Scientist: The starting design is a nanobody against a LexA family transcriptional regulator from Escherichia coli.

The target sequence is MTTLTQCQQQVLDMLISYQKERGFPPTNQEVATMLGYRSVNAAVEHLRALEKKGVITIKRGVARGITLHTAVPDDDRDGAGLTRSLM

The nanobody starts as QVQLQESGGGLVQAGGSLRLSCAVSGSSFVIQRMDWYRQAPGKQRELVASLPMIGDANYADSVKGRFTITRDNAKNTVYLQMNSLKPEDTAVYYCHAAIITLRNIDRRYHYWGQGTQVTVSS

Modelled complex:
């Protein structure tokens, strides 16, 4: 069971909403812009905290390298499959 | 089509409490910051409380320790808990939101509610 702080959940919800609307994950700079930060480093700290909790993966050197590992979508629910079928 | 709707104002005796609500309706946006302003008759509108999406709330000196701003992200609603009210808190209270639409995150939009009257009697 993964427990996120309120702040972590807000950042995660923002990532999910962005990807739902745009069809791809935001860049680190876009995350900073949406959070109201002037420095991308502050946004990266939030993203790394989410990665440490296992809800995202961040690929280095890739502009849109955030992969969401969030709850299974309603029509794709496979409680054991997603976490165990990491193919 | 973002809209802000304040509620919770009214008449209260000095020393009393009120909780204001501001609900943000619409879709496909991120609320970067929510604020409460107030304007007493004949005076300039002043910032009362400000709450960024992430980070600490900020308060005008005149309300520190008495007012608390909070947010319910599931409802896109911000609250202002006002305790130990004084006659000088009498004003129209306005909700303000700084909003970014998800299809154009480089542009920030500013929306205002119509205001809710708070009257504090002696």
């Amino acid at each position: 069971m993964t427990t996120l702080t309120q702040c972590q959940q807000q950042v995660l919800d923002m990532l999910i909403s962005y990807q739902k609307e745009r069809g791809f994950p935001p860049t680190n700079q876009e995350v900073a812009t949406m959070l109201g930060y002037r420095s991308v480093n502050a946004a990266v700290e939030h993203l790394r905290a989410l990665e440490k909790k296992g809800v995202i993966t961040i690929k280095r050197g890739v502009a849109r390298g955030i992969t969401l590992h969030t709850a299974v979508p309603d029509d794709d629910r496979d409680g054991a499959g997603l976490t165990r079928s990491l193919m | 089509q973002v809209q802000l709707q304040e509620s919770g104002g009214g008449l209260v005796q000095a020393g009393g409490s009120l909780r204001l609500s501001c609900a943000v309706s619409g879709s496909s946006f991120v609320i970067q910051r929510m604020d409460w302003y107030r304007q007493a008759p004949g005076k300039q509108r002043e910032l009362v409380a400000s709450l960024p999406m992430i980070g600490d709330a900020n308060y005008a000196d005149s309300v520190k320790g008495r007012f608390t701003i909070t947010r319910d992200n599931a409802k896109n609603t911000v609250y202002l808990q006002m305790n130990s009210l004084k006659p000088e808190d009498t004003a129209v209270y306005y909700c303000h939101a700084a909003i970014i639409t998800l299809r154009n995150i480089d542009r920030r939009y500013h929306y205002w509610g119509q205001g809710t009257q708070v009257t504090v009697s002696s």

Numbering runs sequentially along each chain, with no antibody scheme. How does the binder sit?

Colleague: Every structure and outcome here is a model's prediction, and nothing has been assayed. In CDR1, binder Ser28 hydrogen-bonds to target Glu21, and Gln32 to the backbone of target Thr33 and Met34. In CDR2, Met53 and Ile54 rest on target Leu35, while the Met53 backbone and framework Asn73 hydrogen-bond to target Gln10. In CDR3, Leu102 lies along the target helix at Ser17, Tyr18 and Glu21, Arg103 forms a salt bridge with that glutamate, and Ile105 covers target Glu30, Thr33 and Met34.

Scientist: What happens if the binder takes Val30 to Phe, Ile100 to Tyr and Arg103 to Lys?

Colleague: It ranks far lower than the start. Both rings make fuller contact with target Met34, but Lys103 lacks arginine's salt bridge and hydrogen bond to target Glu21, and binder Met53 loses its bond to target Gln10. The polar losses may outweigh the added packing.

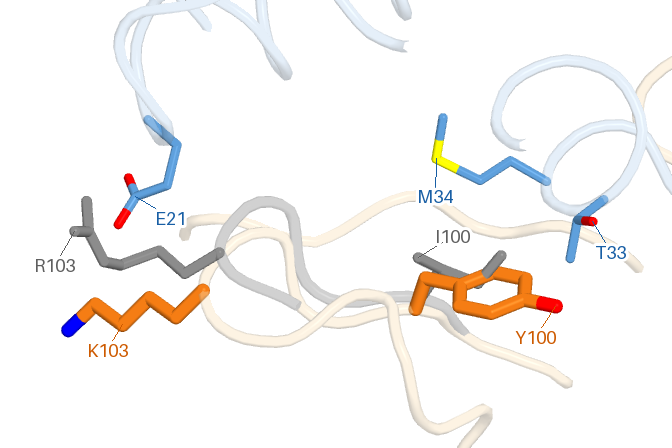
Arg103 to Lys and Ile100 to Tyr near target Glu21, Thr33 and Met34, with the old binder overlaid on the new pose, old side chains gray, new ones orange and target residues blue. Only one of the repeated predictions is pictured each time, with dashes for its possible hydrogen bonds; the text goes by what most predictions agree on, which may be fewer bonds.

Scientist: And Ser28 to Thr with Ile105 to Asn?

Colleague: That scores far below the start. The model cannot place the binder reliably, so the new contacts are unknown. A polar amide may be a poor replacement for isoleucine against target Met34, though the change at binder position 28 could matter too.

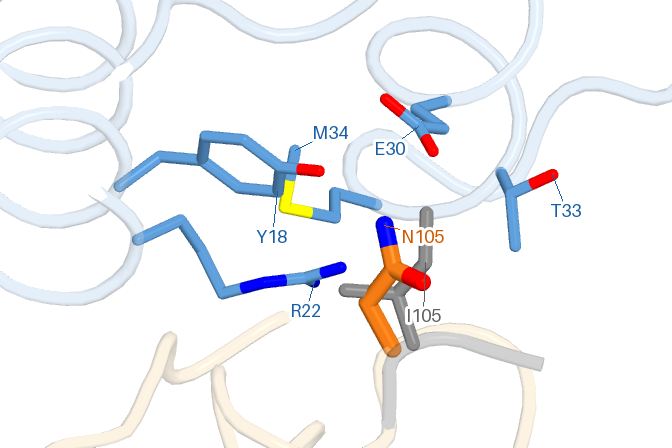
Ile105 to Asn, with target Glu30, Thr33 and Met34.

Scientist: What about Ser28 to Tyr and Ile54 to Tyr?

Colleague: By the model, this design is much less likely to bind, and no dependable arrangement emerges. Binder Ile54 sits among target Cys7, Leu35 and His46, where a ring might not fit. Tyr28 might also disturb the hydrogen bond to target Glu21.

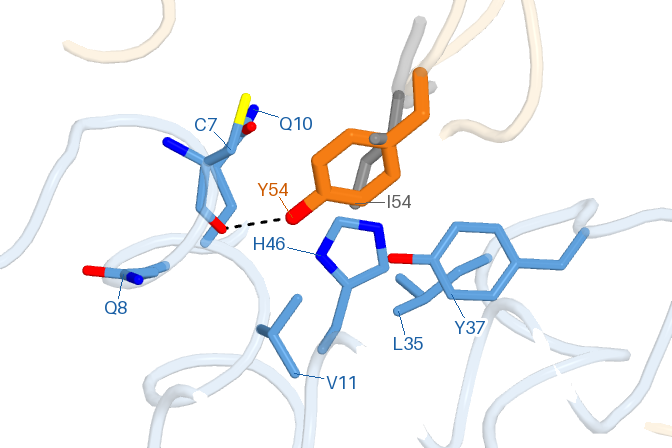
Ile54 to Tyr, with target Cys7, Leu35, Tyr37 and His46.

Scientist: How do Gly55 to Arg, Asp106 to Tyr and Arg108 to Lys fare?

Colleague: The design ranks higher and becomes the parent for further substitutions. None of the old residues touches the target consistently. Now Arg55 hydrogen-bonds to the backbone of target Leu35 and lies against Tyr37, while binder Tyr106 meets target Thr33. Lys108 has no lasting contact. The backbone bond to target Gln10 passes from binder Met53 to Ile54. A broader interface plausibly explains the gain, but no single substitution can take the credit.

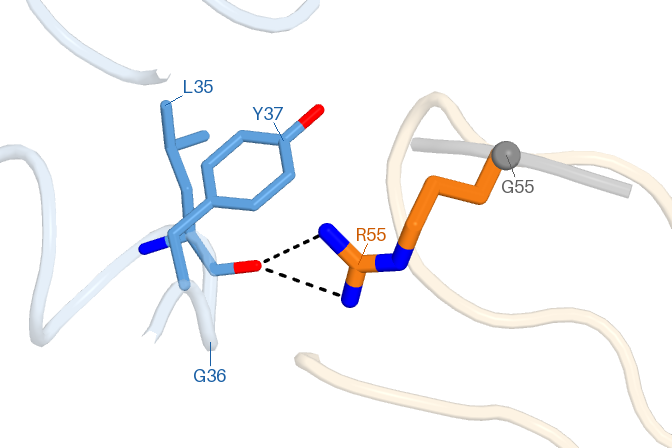
Gly55 to Arg, with target Leu35, Gly36 and Tyr37.

Scientist: What do Val30 to Ala and Arg55 to Thr do?

Colleague: The predicted effect is strongly negative. Ala30 loses valine's contact with target Met14. Thr55 still touches target Tyr37 but makes no bond to the Leu35 backbone, probably for lack of reach. Binder Ile54 also lets go of target Gln10.

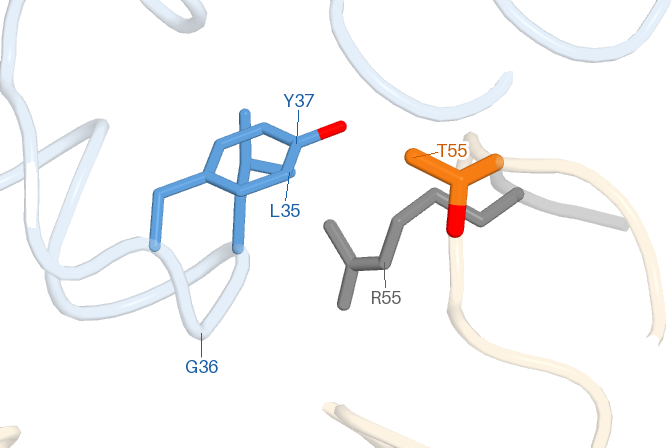
Arg55 to Thr, beside target Leu35, Gly36 and Tyr37.

Scientist: And Ile54 to Ala with Ile100 to Phe?

Colleague: This scores above the parent, so both carry forward. Ala54 keeps the contact with target Cys7 and the backbone bond to Gln10, but gives up isoleucine's wider packing. Phe100 rests on target Met34, as isoleucine does. Binder Ser28 and Asn73 lose their hydrogen bonds, so the contacts do not explain the improvement.

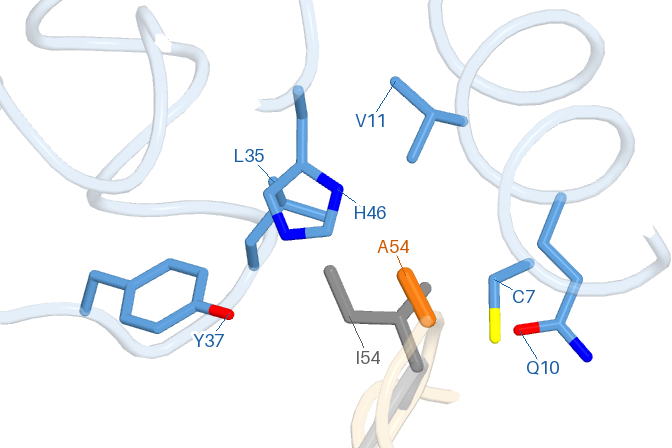
Ile54 to Ala, with target Cys7, Gln10, Leu35 and Tyr37.

Scientist: What about Leu102 to Tyr and Ile105 to Gln?

Colleague: The design ranks far below the parent, and its placement is uncertain. Both original side chains are aliphatic and lie against target helices, Leu102 by target Tyr18 and Ile105 by target Met34. Larger, more polar replacements may fit that surface poorly.

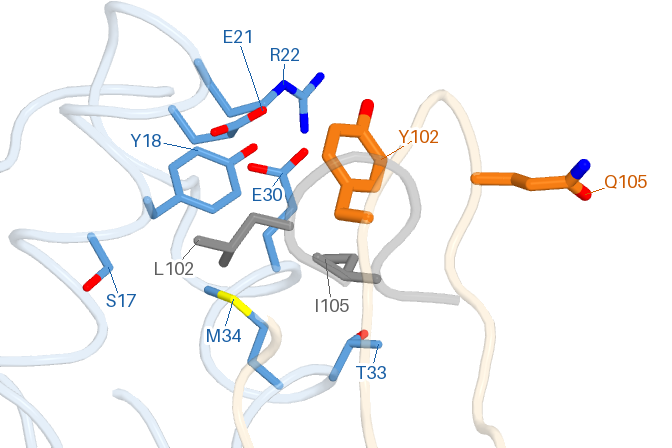
Leu102 to Tyr and Ile105 to Gln overlaid on the parent's pose, with target Tyr18, Glu21 and Met34.

Scientist: Suppose we take Arg55 to Phe and Phe100 to Trp.

Colleague: Binding becomes much less likely, by the model, which settles on no reliable complex. A phenylalanine side chain cannot donate arginine's hydrogen bond to target Leu35, and tryptophan may be too bulky beside target Met34. Either could be responsible.

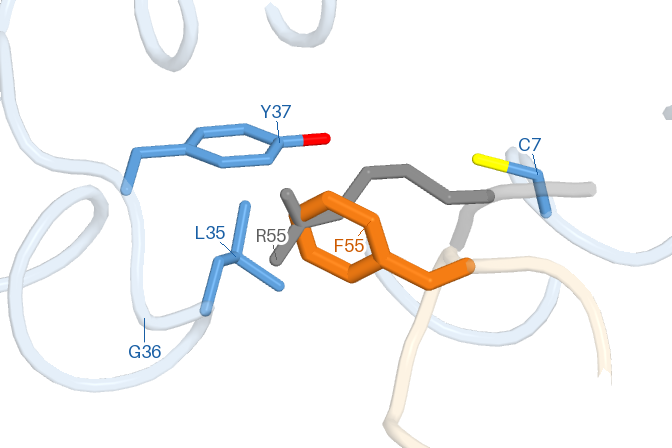
Arg55 to Phe, with target Cys7, Leu35, Gly36 and Tyr37.

Scientist: How about Leu102 to Tyr, Ile105 to Val and Tyr106 to Met?

Colleague: That scores far below the parent, again without a trustworthy structure. Valine keeps position 105 hydrophobic but shortens it, and methionine removes the ring against target Thr33. The recurrence of Tyr102 makes it a suspect, though it is not isolated.

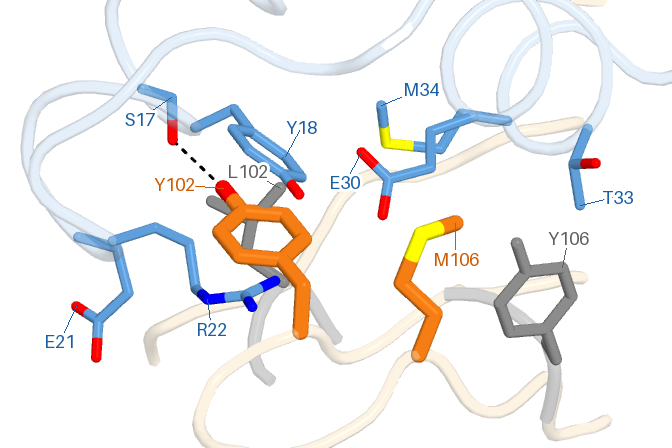
Leu102 to Tyr and Tyr106 to Met, with target Tyr18, Glu21, Glu30 and Thr33.

Scientist: What comes of Arg55 to Tyr with Tyr106 to Phe?

Colleague: It ranks much lower, and the binder sits differently. Tyr55 leaves the target's Leu35 and Tyr37 to hydrogen-bond with Gln9 and Asp13. Phe106 moves from target Thr33 to the patch around Cys7 and Leu35. These new contacts apparently fail to compensate for the parent's arrangement.

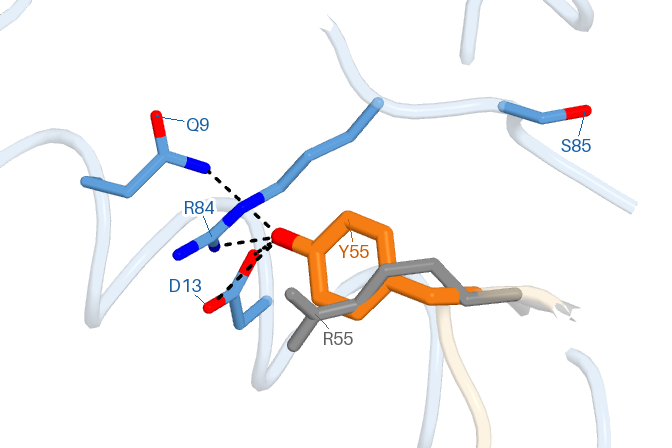
Arg55 to Tyr near target Gln9, Asp13 and Arg84, with the old binder overlaid on the new pose.

Scientist: And Met53 to Ile with Phe100 to Trp?

Colleague: The predicted effect is large and negative. Met53 spans target Met14 and Leu35, whereas the shorter, branched isoleucine reaches only Leu35. Trp100 adds contact with target Thr33, but the binder shifts and its Gln32 loses the bonds to the target backbone. The larger ring may be displacing its neighbors.

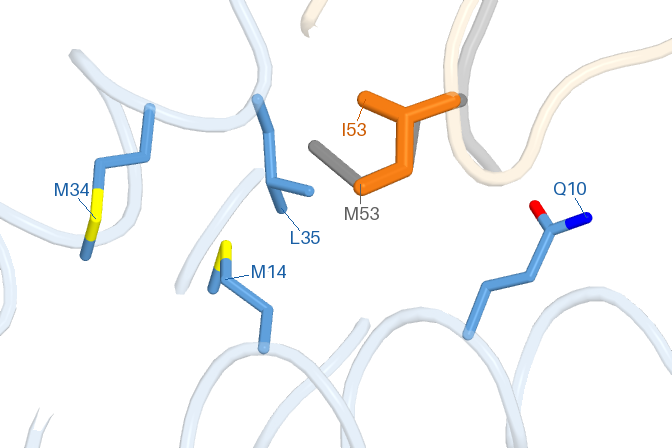
Met53 to Ile, with target Gln10, Met14, Met34 and Leu35.

Scientist: What do Ala54 to Ser and Arg103 to Gly do?

Colleague: The design scores far below the parent and cannot be positioned with confidence. Glycine removes the side chain lying against target Glu21 and may loosen CDR3. Serine brings a hydroxyl to the partly hydrophobic site by target Cys7, where it may lack a partner.

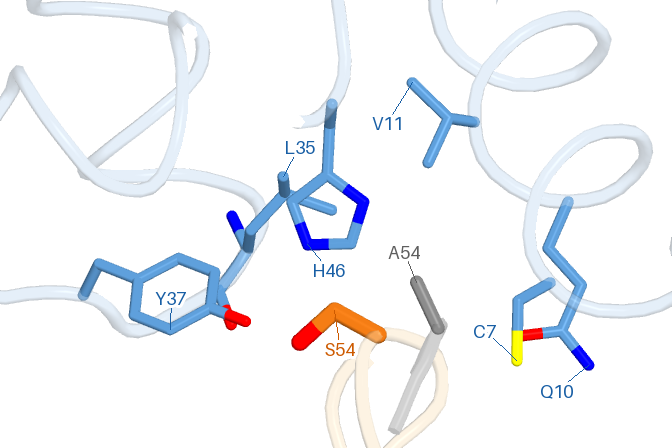
Ala54 to Ser overlaid on the parent's pose, with target Cys7, Gln10 and Val11.

Scientist: What about Arg55 to Thr alongside Tyr106 to Arg?

Colleague: That ranks far lower. Thr55 loses the bond to target Leu35 and only grazes Tyr37, while Arg106 leaves target Thr33 without finding a stable partner. Binder Ser28 regains its bond to target Glu21, but that seems too little to offset losses in both CDR2 and CDR3.

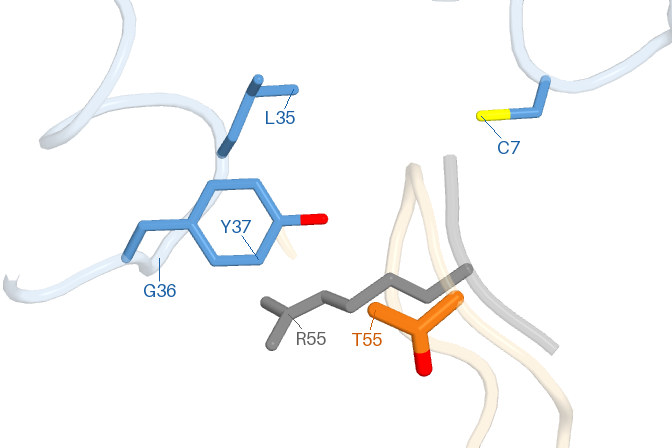
Arg55 to Thr, with target Cys7, Leu35 and Tyr37.

Scientist: How do Gln32 to Asn, Ala54 to Gly and Tyr106 to Arg fare?

Colleague: By the model, they make binding far less likely. The pose shifts, and the shorter Asn32 bonds to the backbone of target Met34 but no longer reaches Thr33, Leu35 or Gly36. Neither Gly54 nor Arg106 stays in touch with the target, so each substitution may contribute.

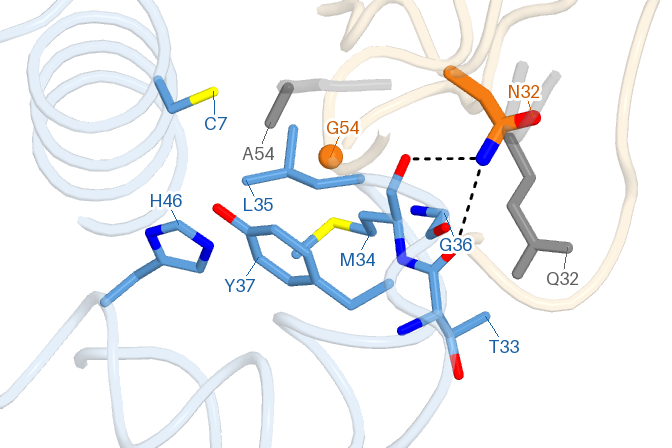
Gln32 to Asn and Ala54 to Gly, with target Cys7, Thr33, Met34 and Leu35.

Scientist: And Ala98 to Ile with Ile105 to Pro?

Colleague: The predicted effect is positive, making this the new parent. Position 98 has no steady contact before or after. Pro105 retains only target Met34 from isoleucine's contacts, and binder Gln32 loses its bond to that residue. However, binder Tyr106 spreads onto target Gln29 and Glu30, and Lys108 bonds to the backbone of target Thr33. Proline's restricted backbone may set the loop in a useful shape, or Ile98 may support it from within.

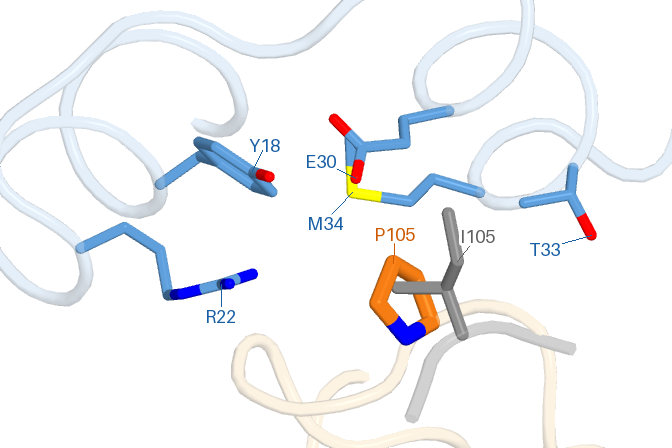
Ile105 to Pro, with target Glu30, Thr33 and Met34.

Scientist: What happens with Phe100 to Leu and Leu102 to Tyr?

Colleague: The design scores far below the parent. Leu100 still meets target Met34, and Tyr102 keeps leucine's contacts while reaching Met34 too. But the binder shifts, costing Arg103 its salt bridge to target Glu21 and Lys108 its bond to the target backbone. A local gain seems to come at the neighbors' expense.

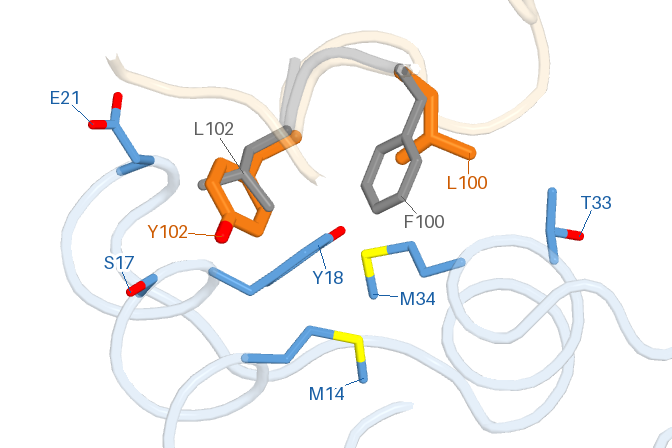
Leu102 to Tyr and Phe100 to Leu, with target Ser17, Tyr18, Glu21 and Met34.

Scientist: How about Phe29 to Arg, Gln32 to Asn and Tyr106 to Arg?

Colleague: It ranks much lower, in a shifted pose. Arg29 loses a faint contact with target Ser85 and Leu86. Asn32 bonds to target Met34 instead of Thr33 and gives up glutamine's packing. Arg106 merely brushes target Thr33, suggesting that a flexible charged chain cannot replace the ring, even with target Glu30 nearby.

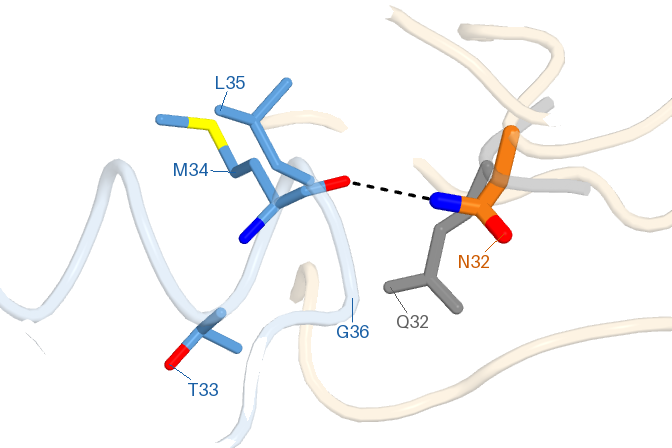
Gln32 to Asn, with target Thr33, Met34, Leu35 and Gly36.

Scientist: And Ala54 to Glu with Tyr106 to Phe?

Colleague: The predicted effect is strongly negative. Phe106 keeps tyrosine's contacts. Glu54 trades target Cys7 and Gln10 for Tyr37 and His46, the pose shifts, and binder Arg55 loses its hold on target Leu35 and Tyr37. That points toward the glutamate, although the missing hydroxyl at 106 could also matter.

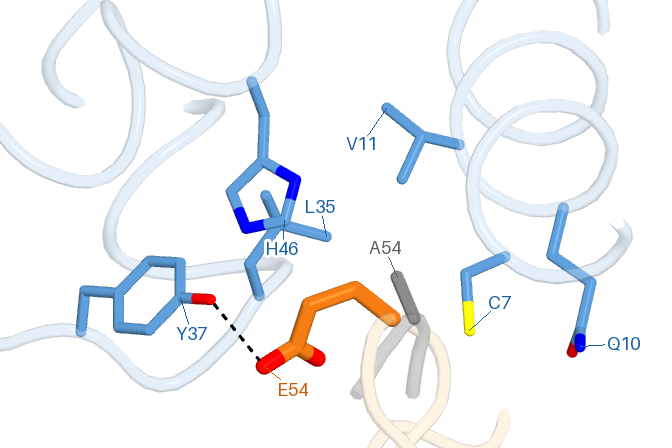
Ala54 to Glu, with target Cys7, Gln10, Tyr37 and His46.

Scientist: Which design is best overall?

Colleague: The one combining Ile54 to Ala, Gly55 to Arg, Ala98 to Ile, Ile100 to Phe, Ile105 to Pro, Asp106 to Tyr and Arg108 to Lys. It ranks far above the start, with a confidently predicted interface.

Its sequence is QVQLQESGGGLVQAGGSLRLSCAVSGSSFVIQRMDWYRQAPGKQRELVASLPMARDANYADSVKGRFTITRDNAKNTVYLQMNSLKPEDTAVYYCHAIIFTLRNPYRKYHYWGQGTQVTVSS

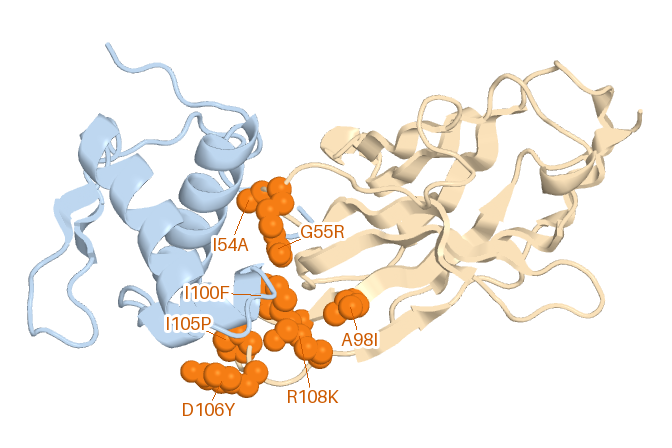
The whole final complex, with the target pale blue, the binder pale orange and side chains that differ from the start as orange spheres.

Scientist: So what does this target want from a binder?

Colleague: The predictions favor hydrogen bonds to the target backbone at Thr33 and Leu35, supplied by long donors: binder Gln32, Arg55 and Lys108. Around them, they favor hydrophobic cover, with binder Met53 across target Met14 and Leu35, Phe100 and Pro105 on target Met34, and the Tyr106 ring along target Gln29, Glu30 and Thr33. A small Ala54 suffices beside target Cys7, while binder Leu102 and Arg103 provide aliphatic packing and a salt bridge around target Glu21.

Because the substitutions come in groups, the cautions are inferences. The predictions disfavor designs that replace the arginine at binder position 55 or 103, shorten Gln32, put tyrosine at 102 or tryptophan at 100, remove the ring at 106, or make position 54 polar or aromatic. Extra packing is best avoided when it costs the polar contacts around it.